# Side-chain edits in an antibody Fv against a heavy-metal-associated domain

The starting design is an antibody Fv that sits across helices and adjoining loops of its target, a heavy-metal-associated domain-containing protein. All structures and binding outcomes here are computed, not measured in the laboratory.

Target sequence: MSEITLNVKGMKCGGCKKRVEDALVSLPGVSSVKIDLKKGEVQVAYDETSTGPEQIRKKIGEAGYQVA

Starting design: VH: QVQLQQSGAELVRAGSSVKMSCKASGYTFTEYYMNWVKQRPGQGLEWIGYILPKSDLSSYNEKFKGKTTLTVDRSSSTAYMQLRSLTSEDAAVYFCAREVFIKSPDDYVDLWSWGQGTTLTVSS VL: DIQMTQTTSSLSASLGDRVTISCRASQDIDKYLNWYQQKPDGTVKLLIYYASSLKSGVPSRFSGSGSGTDYSLTISNLEHEDIATYFCQQLESAPFTFGGGTKLEIK

A model of the two together, with the target as the first chain:
Amino acid sequence: MSEITLNVKGMKCGGCKKRVEDALVSLPGVSSVKIDLKKGEVQVAYDETSTGPEQIRKKIGEAGYQVA
Amino acid sequence: QVQLQQSGAELVRAGSSVKMSCKASGYTFTEYYMNWVKQRPGQGLEWIGYILPKSDLSSYNEKFKGKTTLTVDRSSSTAYMQLRSLTSEDAAVYFCAREVFIKSPDDYVDLWSWGQGTTLTVSS
Amino acid sequence: DIQMTQTTSSLSASLGDRVTISCRASQDIDKYLNWYQQKPDGTVKLLIYYASSLKSGVPSRFSGSGSGTDYSLTISNLEHEDIATYFCQQLESAPFTFGGGTKLEIK
């Protein structure tokens, strides 16, 4: 189990939280997602044998948000 | 000017399915989430779910999982909602609403632009 | 789920009046709240977003306020075109829930 915290641009609303959560939970190997809207931070716990930081960043991009 | 043109009123027999449409114009269809909302008289408004047209990423209110399927046709800029196994509880007006995030002074906030609604009547 | 409550289901007022419509959330929604107007023909329009920000093109006699769990929409100098039902919606977390609506009539 690994954990990463990402800075995500444009994610400053309650609906934004939902979109990012939905995208990340669809990614196999993700066990938890915590979002701090005020800081623009996304904390992801994941199984490093199933996924990794690059796949996580890509999935956030597919939801329409940009990782800093 | 953003326009969401929804399909006409439907009268459908209980137990069958219906698929209604929401045709978008005046913006880049693929870039914005499309939400769907149910309105029953006396029951208020209920969020059904959304779909992002460019990736088909969708999410549903748990209450509507199993009842609804959201899809898009990108070539015609049209969103669809299918309701299955219709009952009298499904009789309602259904809206599509495009969601856009705009920048306020220090934040991004949600704005919804609504279609005109599609009335569904269910017959026994 | 966050419950949104509009305790007044209908109200009646006179032209030129000021009315205030209340909306309460079951938990803190941090101003992620929109106000909508639904005309008698069923047309829905956004009035206020982020609790207090006026949508472009909406008359300035509409205003919103509140924070935490308590929010309100104020309509000053009522006009005939204001006959409508007014809904609040929280956008803090899914499912994105709506208040039950407040129907405004002008006598």

Numbering is sequential along each chain, and binder residues are labelled VH or VL. Target Arg19 lies among VH Tyr33, Tyr50 and Phe101 and forms a salt bridge with VH Glu99. VH Tyr50 and Ser59 hydrogen-bond to target Asp22, while VL Tyr32 and Leu91 meet the target stretch from Lys12 to Gly15. Each step edits the baseline, the best design so far.

## 1. VL Tyr32

Changing VL Tyr32 to Phe is predicted to be about neutral. Removing the hydroxyl costs a hydrogen bond to the target Lys12 backbone, but the ring stays against Lys12, Cys13 and Leu37 and also meets Gly14. The bond therefore seems dispensable. The edit is not kept.

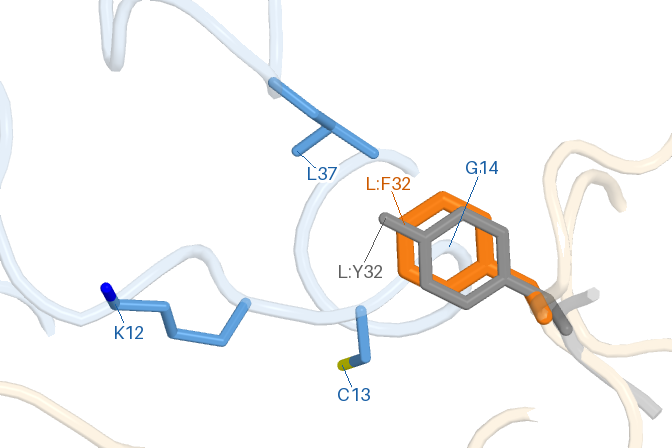
VL Tyr32 to Phe, with the old side chain gray, the new one orange, and target Lys12, Cys13, Gly14 and Leu37 blue. Dashes in these pictures mark polar contacts in a single prediction; some don't hold up in repeat predictions, and the text doesn't count them.

## 2. VH Ser55

VH Ser55 to Ile is predicted to improve binding greatly. Serine only grazes target Glu62, whereas isoleucine rests against it, probably covering the nonpolar carbons that even a charged side chain offers. Although some packing on target Lys18 and Leu37 is lost elsewhere, this design becomes the baseline.

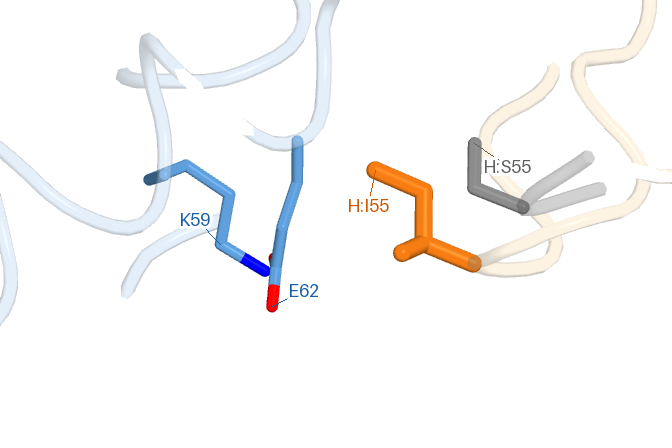
VH Ser55 to Ile beside target Lys59 and Glu62.

## 3. VH Leu52, Leu57, Asp110 and VL Ala94

With VH Leu52 to Lys, Leu57 to Gly and Asp110 to Tyr, plus VL Ala94 to Ser, the modelled interface deteriorates sharply. The variant cannot be placed reliably. In the baseline, which stands, the leucines cover target Ala63, Asp22 and Ala23, and the aspartate pairs with Arg19. Losing either packing or charge could matter.

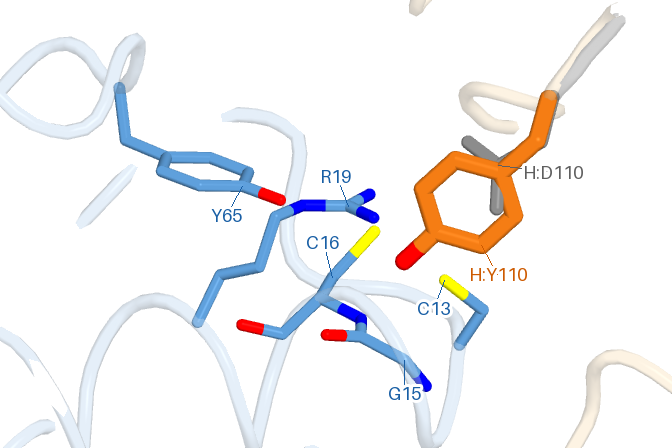
VH Asp110 to Tyr, overlaid on the earlier pose near target Cys13, Gly15 and Arg19.

## 4. VH Tyr33, Leu57, Tyr108 and VL Leu91

Changing VH Tyr33, Leu57 and Tyr108 each to Arg, with VL Leu91 to Lys, is predicted to be strongly deleterious. No dependable pose emerges, and the edits are dropped. Added positive charge plausibly suits poorly a target surface already bearing Lys12, Lys18 and Arg19.

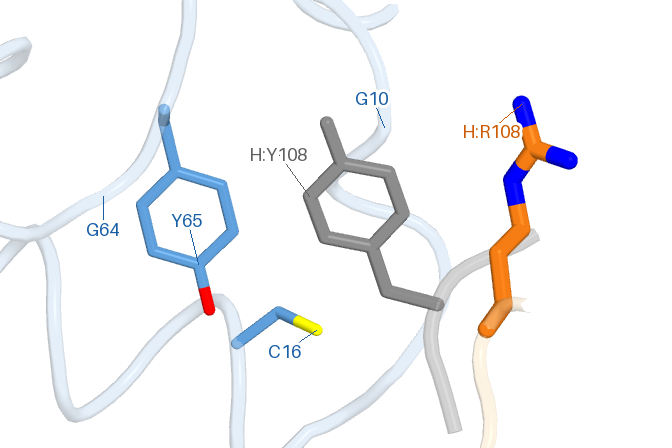
VH Tyr108 to Arg, overlaid on the earlier pose near target Gly10, Gly64 and Tyr65.

## 5. VH Ile55 and VL Glu92, Pro95, Phe96

VH Ile55 to Ser, with VL Glu92 to Leu, Pro95 to Lys and Phe96 to Pro, is far inferior by the score and is discarded. Its position on the target is uncertain. The isoleucine that covered target Glu62 is gone, and moving a proline may distort the VL loop whose backbone bonds to target Gly14 and Gly15.

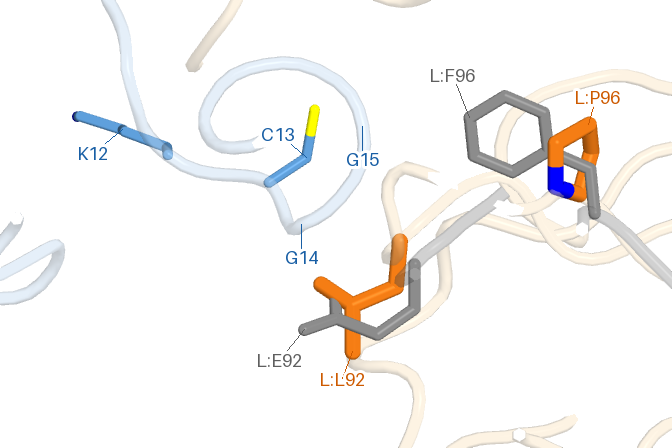
VL Glu92 to Leu and Phe96 to Pro, overlaid on the earlier pose near target Gly14 and Gly15.

## 6. VH Leu52, Lys54, Ser104 and VL Ala94

Together, VH Leu52 to Asn, Lys54 to Arg and Ser104 to Pro, with VL Ala94 to Gly, are predicted to be beneficial. The asparagine trades packing against target Ala63 for a hydrogen bond to the Glu62 backbone. The arginine and glycine only brush the target, and the proline makes no lasting contact.

Elsewhere, VH Trp47 and Tyr50 gain contact with target Lys18, and VL Asp30 pairs with target Lys38, while VL Phe96 leaves target Gly15. The new hydrogen bond may contribute, but no edit is isolated. All four enter the baseline.

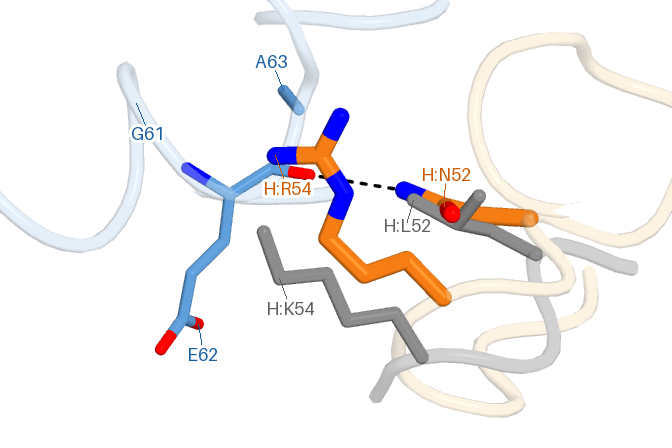
VH Leu52 to Asn and Lys54 to Arg beside target Gly61, Glu62 and Ala63.

## 7. VH Tyr33, Asp107, Tyr108, Val109

The combination of VH Tyr33 to Pro, Asp107 to Leu, Tyr108 to Phe and Val109 to Leu is predicted to impair binding and is not kept. The proline still meets target Arg19 but lacks the bond to the Ala63 backbone. The phenylalanine loses the tyrosine's bonds to target Gly10 and Gly64 and its contact with Tyr65. Both leucines behave much like their predecessors, so suspicion falls on the lost tyrosines.

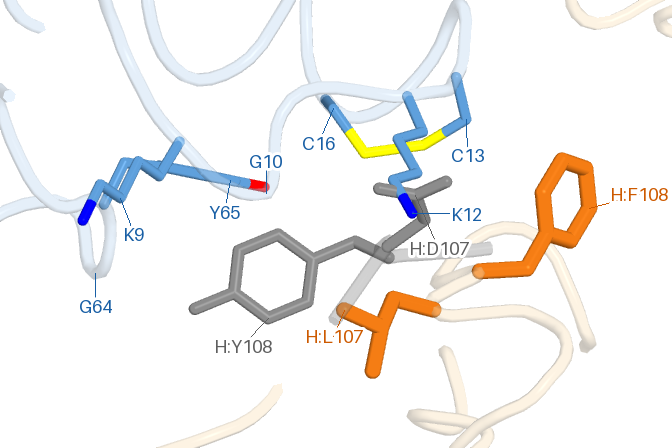
VH Tyr108 to Phe and Asp107 to Leu near target Gly10, Lys12, Gly64 and Tyr65.

## 8. VH Tyr33 and Ser59

After VH Tyr33 to Phe and Ser59 to Leu, the modelled interface deteriorates severely, leaving no trustworthy pose. Both edits remove hydroxyls, one serving the target Ala63 backbone and the other Lys18 and Asp22. Either loss, or the leucine's bulk, could be responsible. The baseline stays.

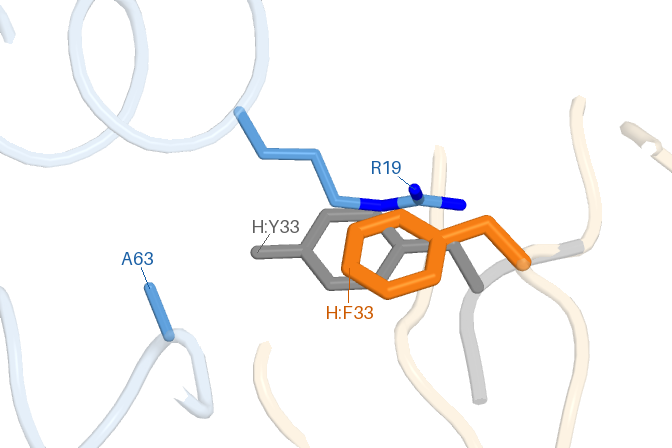
VH Tyr33 to Phe with target Arg19 and Ala63.

## 9. VH Tyr50, Ile55, Tyr108, Val109

VH Tyr50 to Arg, Ile55 to Thr, Tyr108 to Phe and Val109 to Leu are jointly predicted to be highly deleterious and are set aside. Without a settled pose, the cause is conjectural. One candidate is the arginine, which puts positive charge where a ring lay against target Lys18 and Arg19.

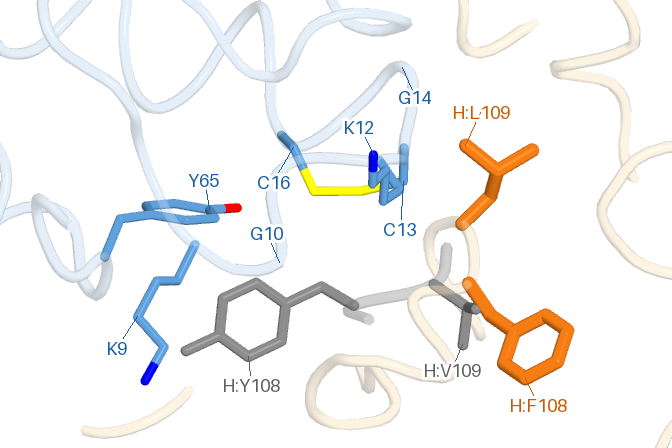
VH Tyr108 to Phe and Val109 to Leu, overlaid on the earlier pose near target Gly10, Cys13 and Tyr65.

## 10. VL Tyr32 and Phe96

Pairing VL Tyr32 to Phe with VL Phe96 to Tyr is superior by the score, and both edits are carried forward. VL Phe32 packs against target Lys12 instead of bonding to its backbone, VL Tyr96 keeps the contact with target Lys18, and the VL Asp30 salt bridge disappears. The neutral result in step 1 points toward VL Tyr96 or the pairing, but the baseline has since changed, and the contacts do not explain the gain.

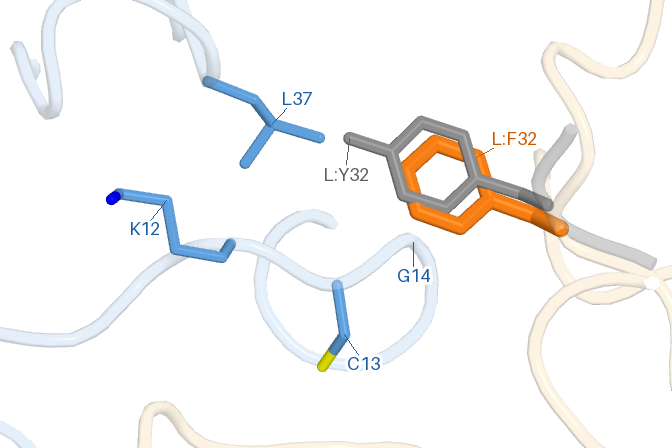
VL Tyr32 to Phe against target Lys12, Cys13, Gly14 and Leu37.

## 11. VH Asp110 and VL Phe32, Glu92, Tyr96

VH Asp110 to Thr, with VL Phe32 to Tyr, Glu92 to Tyr and Tyr96 to Phe, is predicted to impair binding greatly. Besides undoing step 10, this removes the aspartate's salt bridge to target Arg19 and the glutamate's to Lys17. Acidic partners probably matter on this basic surface, and the baseline retains both.

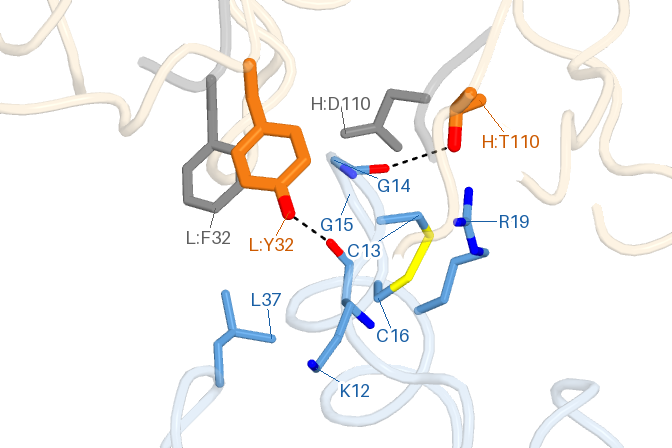
VL Phe32 to Tyr and VH Asp110 to Thr near target Lys12, Cys13, Gly15 and Arg19.

## 12. VH Phe101

On its own, VH Phe101 to Met is predicted to be strongly deleterious, so it is rejected. Methionine leaves target Arg19 for Ala63 and Gly64, and VH Tyr50 and Tyr108 lose bonds to the target backbone. A flat ring seems to support the arginine in a way that this flexible chain does not.

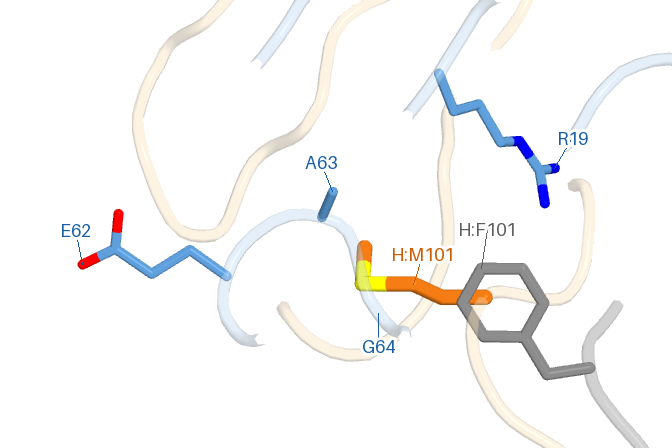
VH Phe101 to Met near target Arg19, Ala63 and Gly64, with the old binder overlaid on the new pose.

## 13. VH Glu99 and VL Phe32

A variant carrying VH Glu99 to Gln and VL Phe32 to Tyr is far inferior by the score and is dropped. It finds no reliable placement. Since the two rings are nearly equivalent in step 1, the likelier cause is losing the charge that pairs with target Arg19.

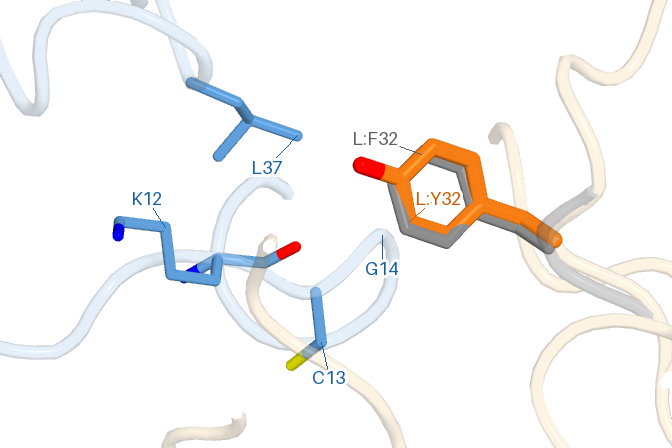
VL Phe32 to Tyr, overlaid on the earlier pose near target Lys12, Cys13 and Leu37.

## 14. VH Glu99 and VL Phe32 again

With VH Glu99 to Asp and VL Phe32 to Val, the modelled interface deteriorates greatly. Aspartate keeps the salt bridge to target Arg19 but not the packing, and valine reaches target Gly14 but not Lys12, Cys13 or Leu37. Reach appears to matter at one or both positions, and neither edit is kept.

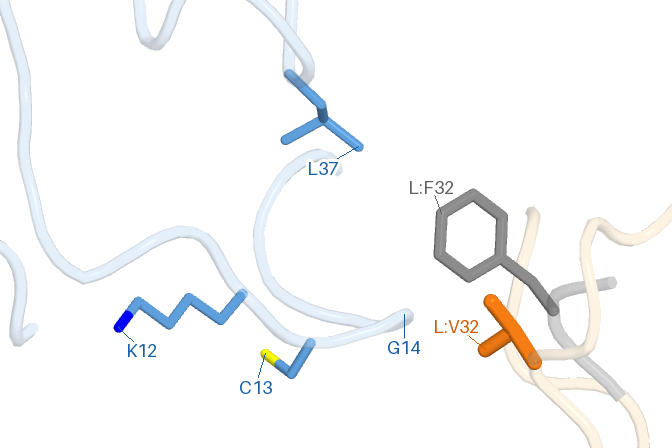
VL Phe32 to Val with target Lys12, Cys13, Gly14 and Leu37.

## 15. VH Arg54, Ile55, Pro105 and VL Glu92

VH Arg54 to Lys, Ile55 to Ser and Pro105 to Gly, with VL Glu92 to Leu, are predicted to impair binding severely. Neither the lysine nor the serine holds target Glu62, consistent with step 2, and leucine cannot form the salt bridge to target Lys17. Glycine may also loosen its loop. The baseline is unchanged.

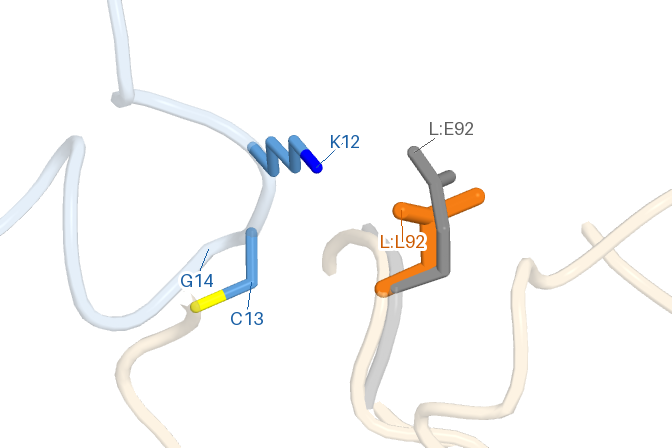
VL Glu92 to Leu near target Lys12, Cys13 and Gly14, with the old binder overlaid on the new pose.

## 16. VH Asn52 and VL Tyr96

Combining VH Asn52 to Tyr with VL Tyr96 to Ser is predicted to be highly deleterious, and neither is adopted. The new tyrosine lies against target Ala63 without bonding to the Glu62 backbone, while serine falls short of target Lys18. Either loss may contribute.

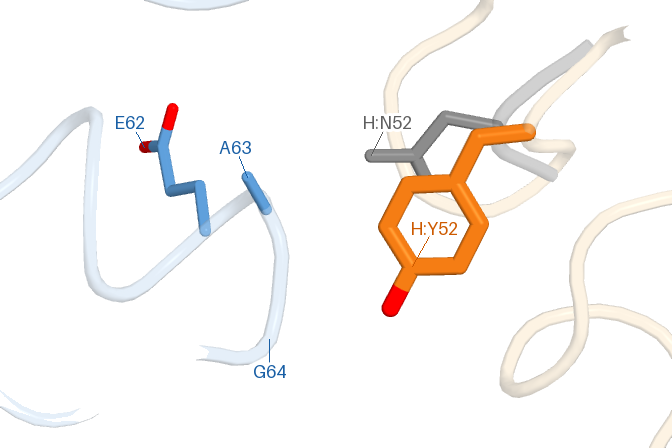
VH Asn52 to Tyr beside target Glu62, Ala63 and Gly64.

## The resulting design and the target's preferences

The best design comes from step 10 and is predicted to bind far better than the start, with a confidently modelled interface. It carries VH Asn52, Arg54, Ile55 and Pro104, and VL Phe32, Gly94 and Tyr96.

Final design: VH: QVQLQQSGAELVRAGSSVKMSCKASGYTFTEYYMNWVKQRPGQGLEWIGYINPRIDLSSYNEKFKGKTTLTVDRSSSTAYMQLRSLTSEDAAVYFCAREVFIKPPDDYVDLWSWGQGTTLTVSS VL: DIQMTQTTSSLSASLGDRVTISCRASQDIDKFLNWYQQKPDGTVKLLIYYASSLKSGVPSRFSGSGSGTDYSLTISNLEHEDIATYFCQQLESGPYTFGGGTKLEIK

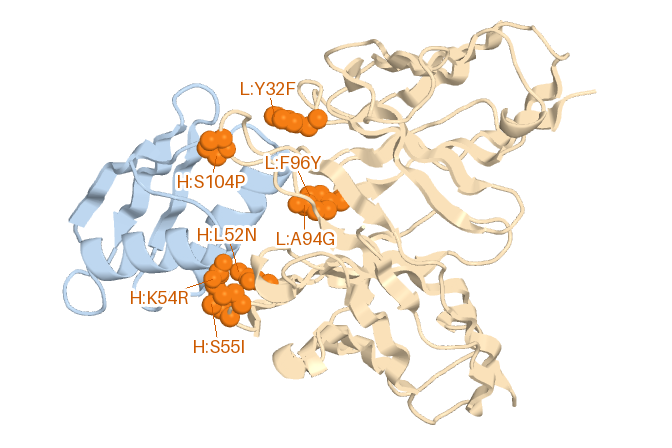
The final complex, with the target pale blue, the binder pale orange and side chains that differ from the start as orange spheres.

The predictions favor surrounding target Arg19 with aromatic rings at VH 33, 50 and 101 and with the acids VH Glu99 and Asp110. They also favor a branched, nonpolar side chain at VH 55 against target Glu62. VH Phe101 and Ile55 have the firmest support, each coming from a single edit.

Combined edits suggest keeping hydrogen bonds from VH Tyr33, Asn52, Ser59 and Tyr108, an acid at VL 92 facing target Lys17, and rings at VL 32 and 96 against the target's Lys12 loop and Lys18. The predictions disfavor adding positive charge near this basic patch, neutralizing its acidic partners, and replacing the contacting rings with small or flexible side chains.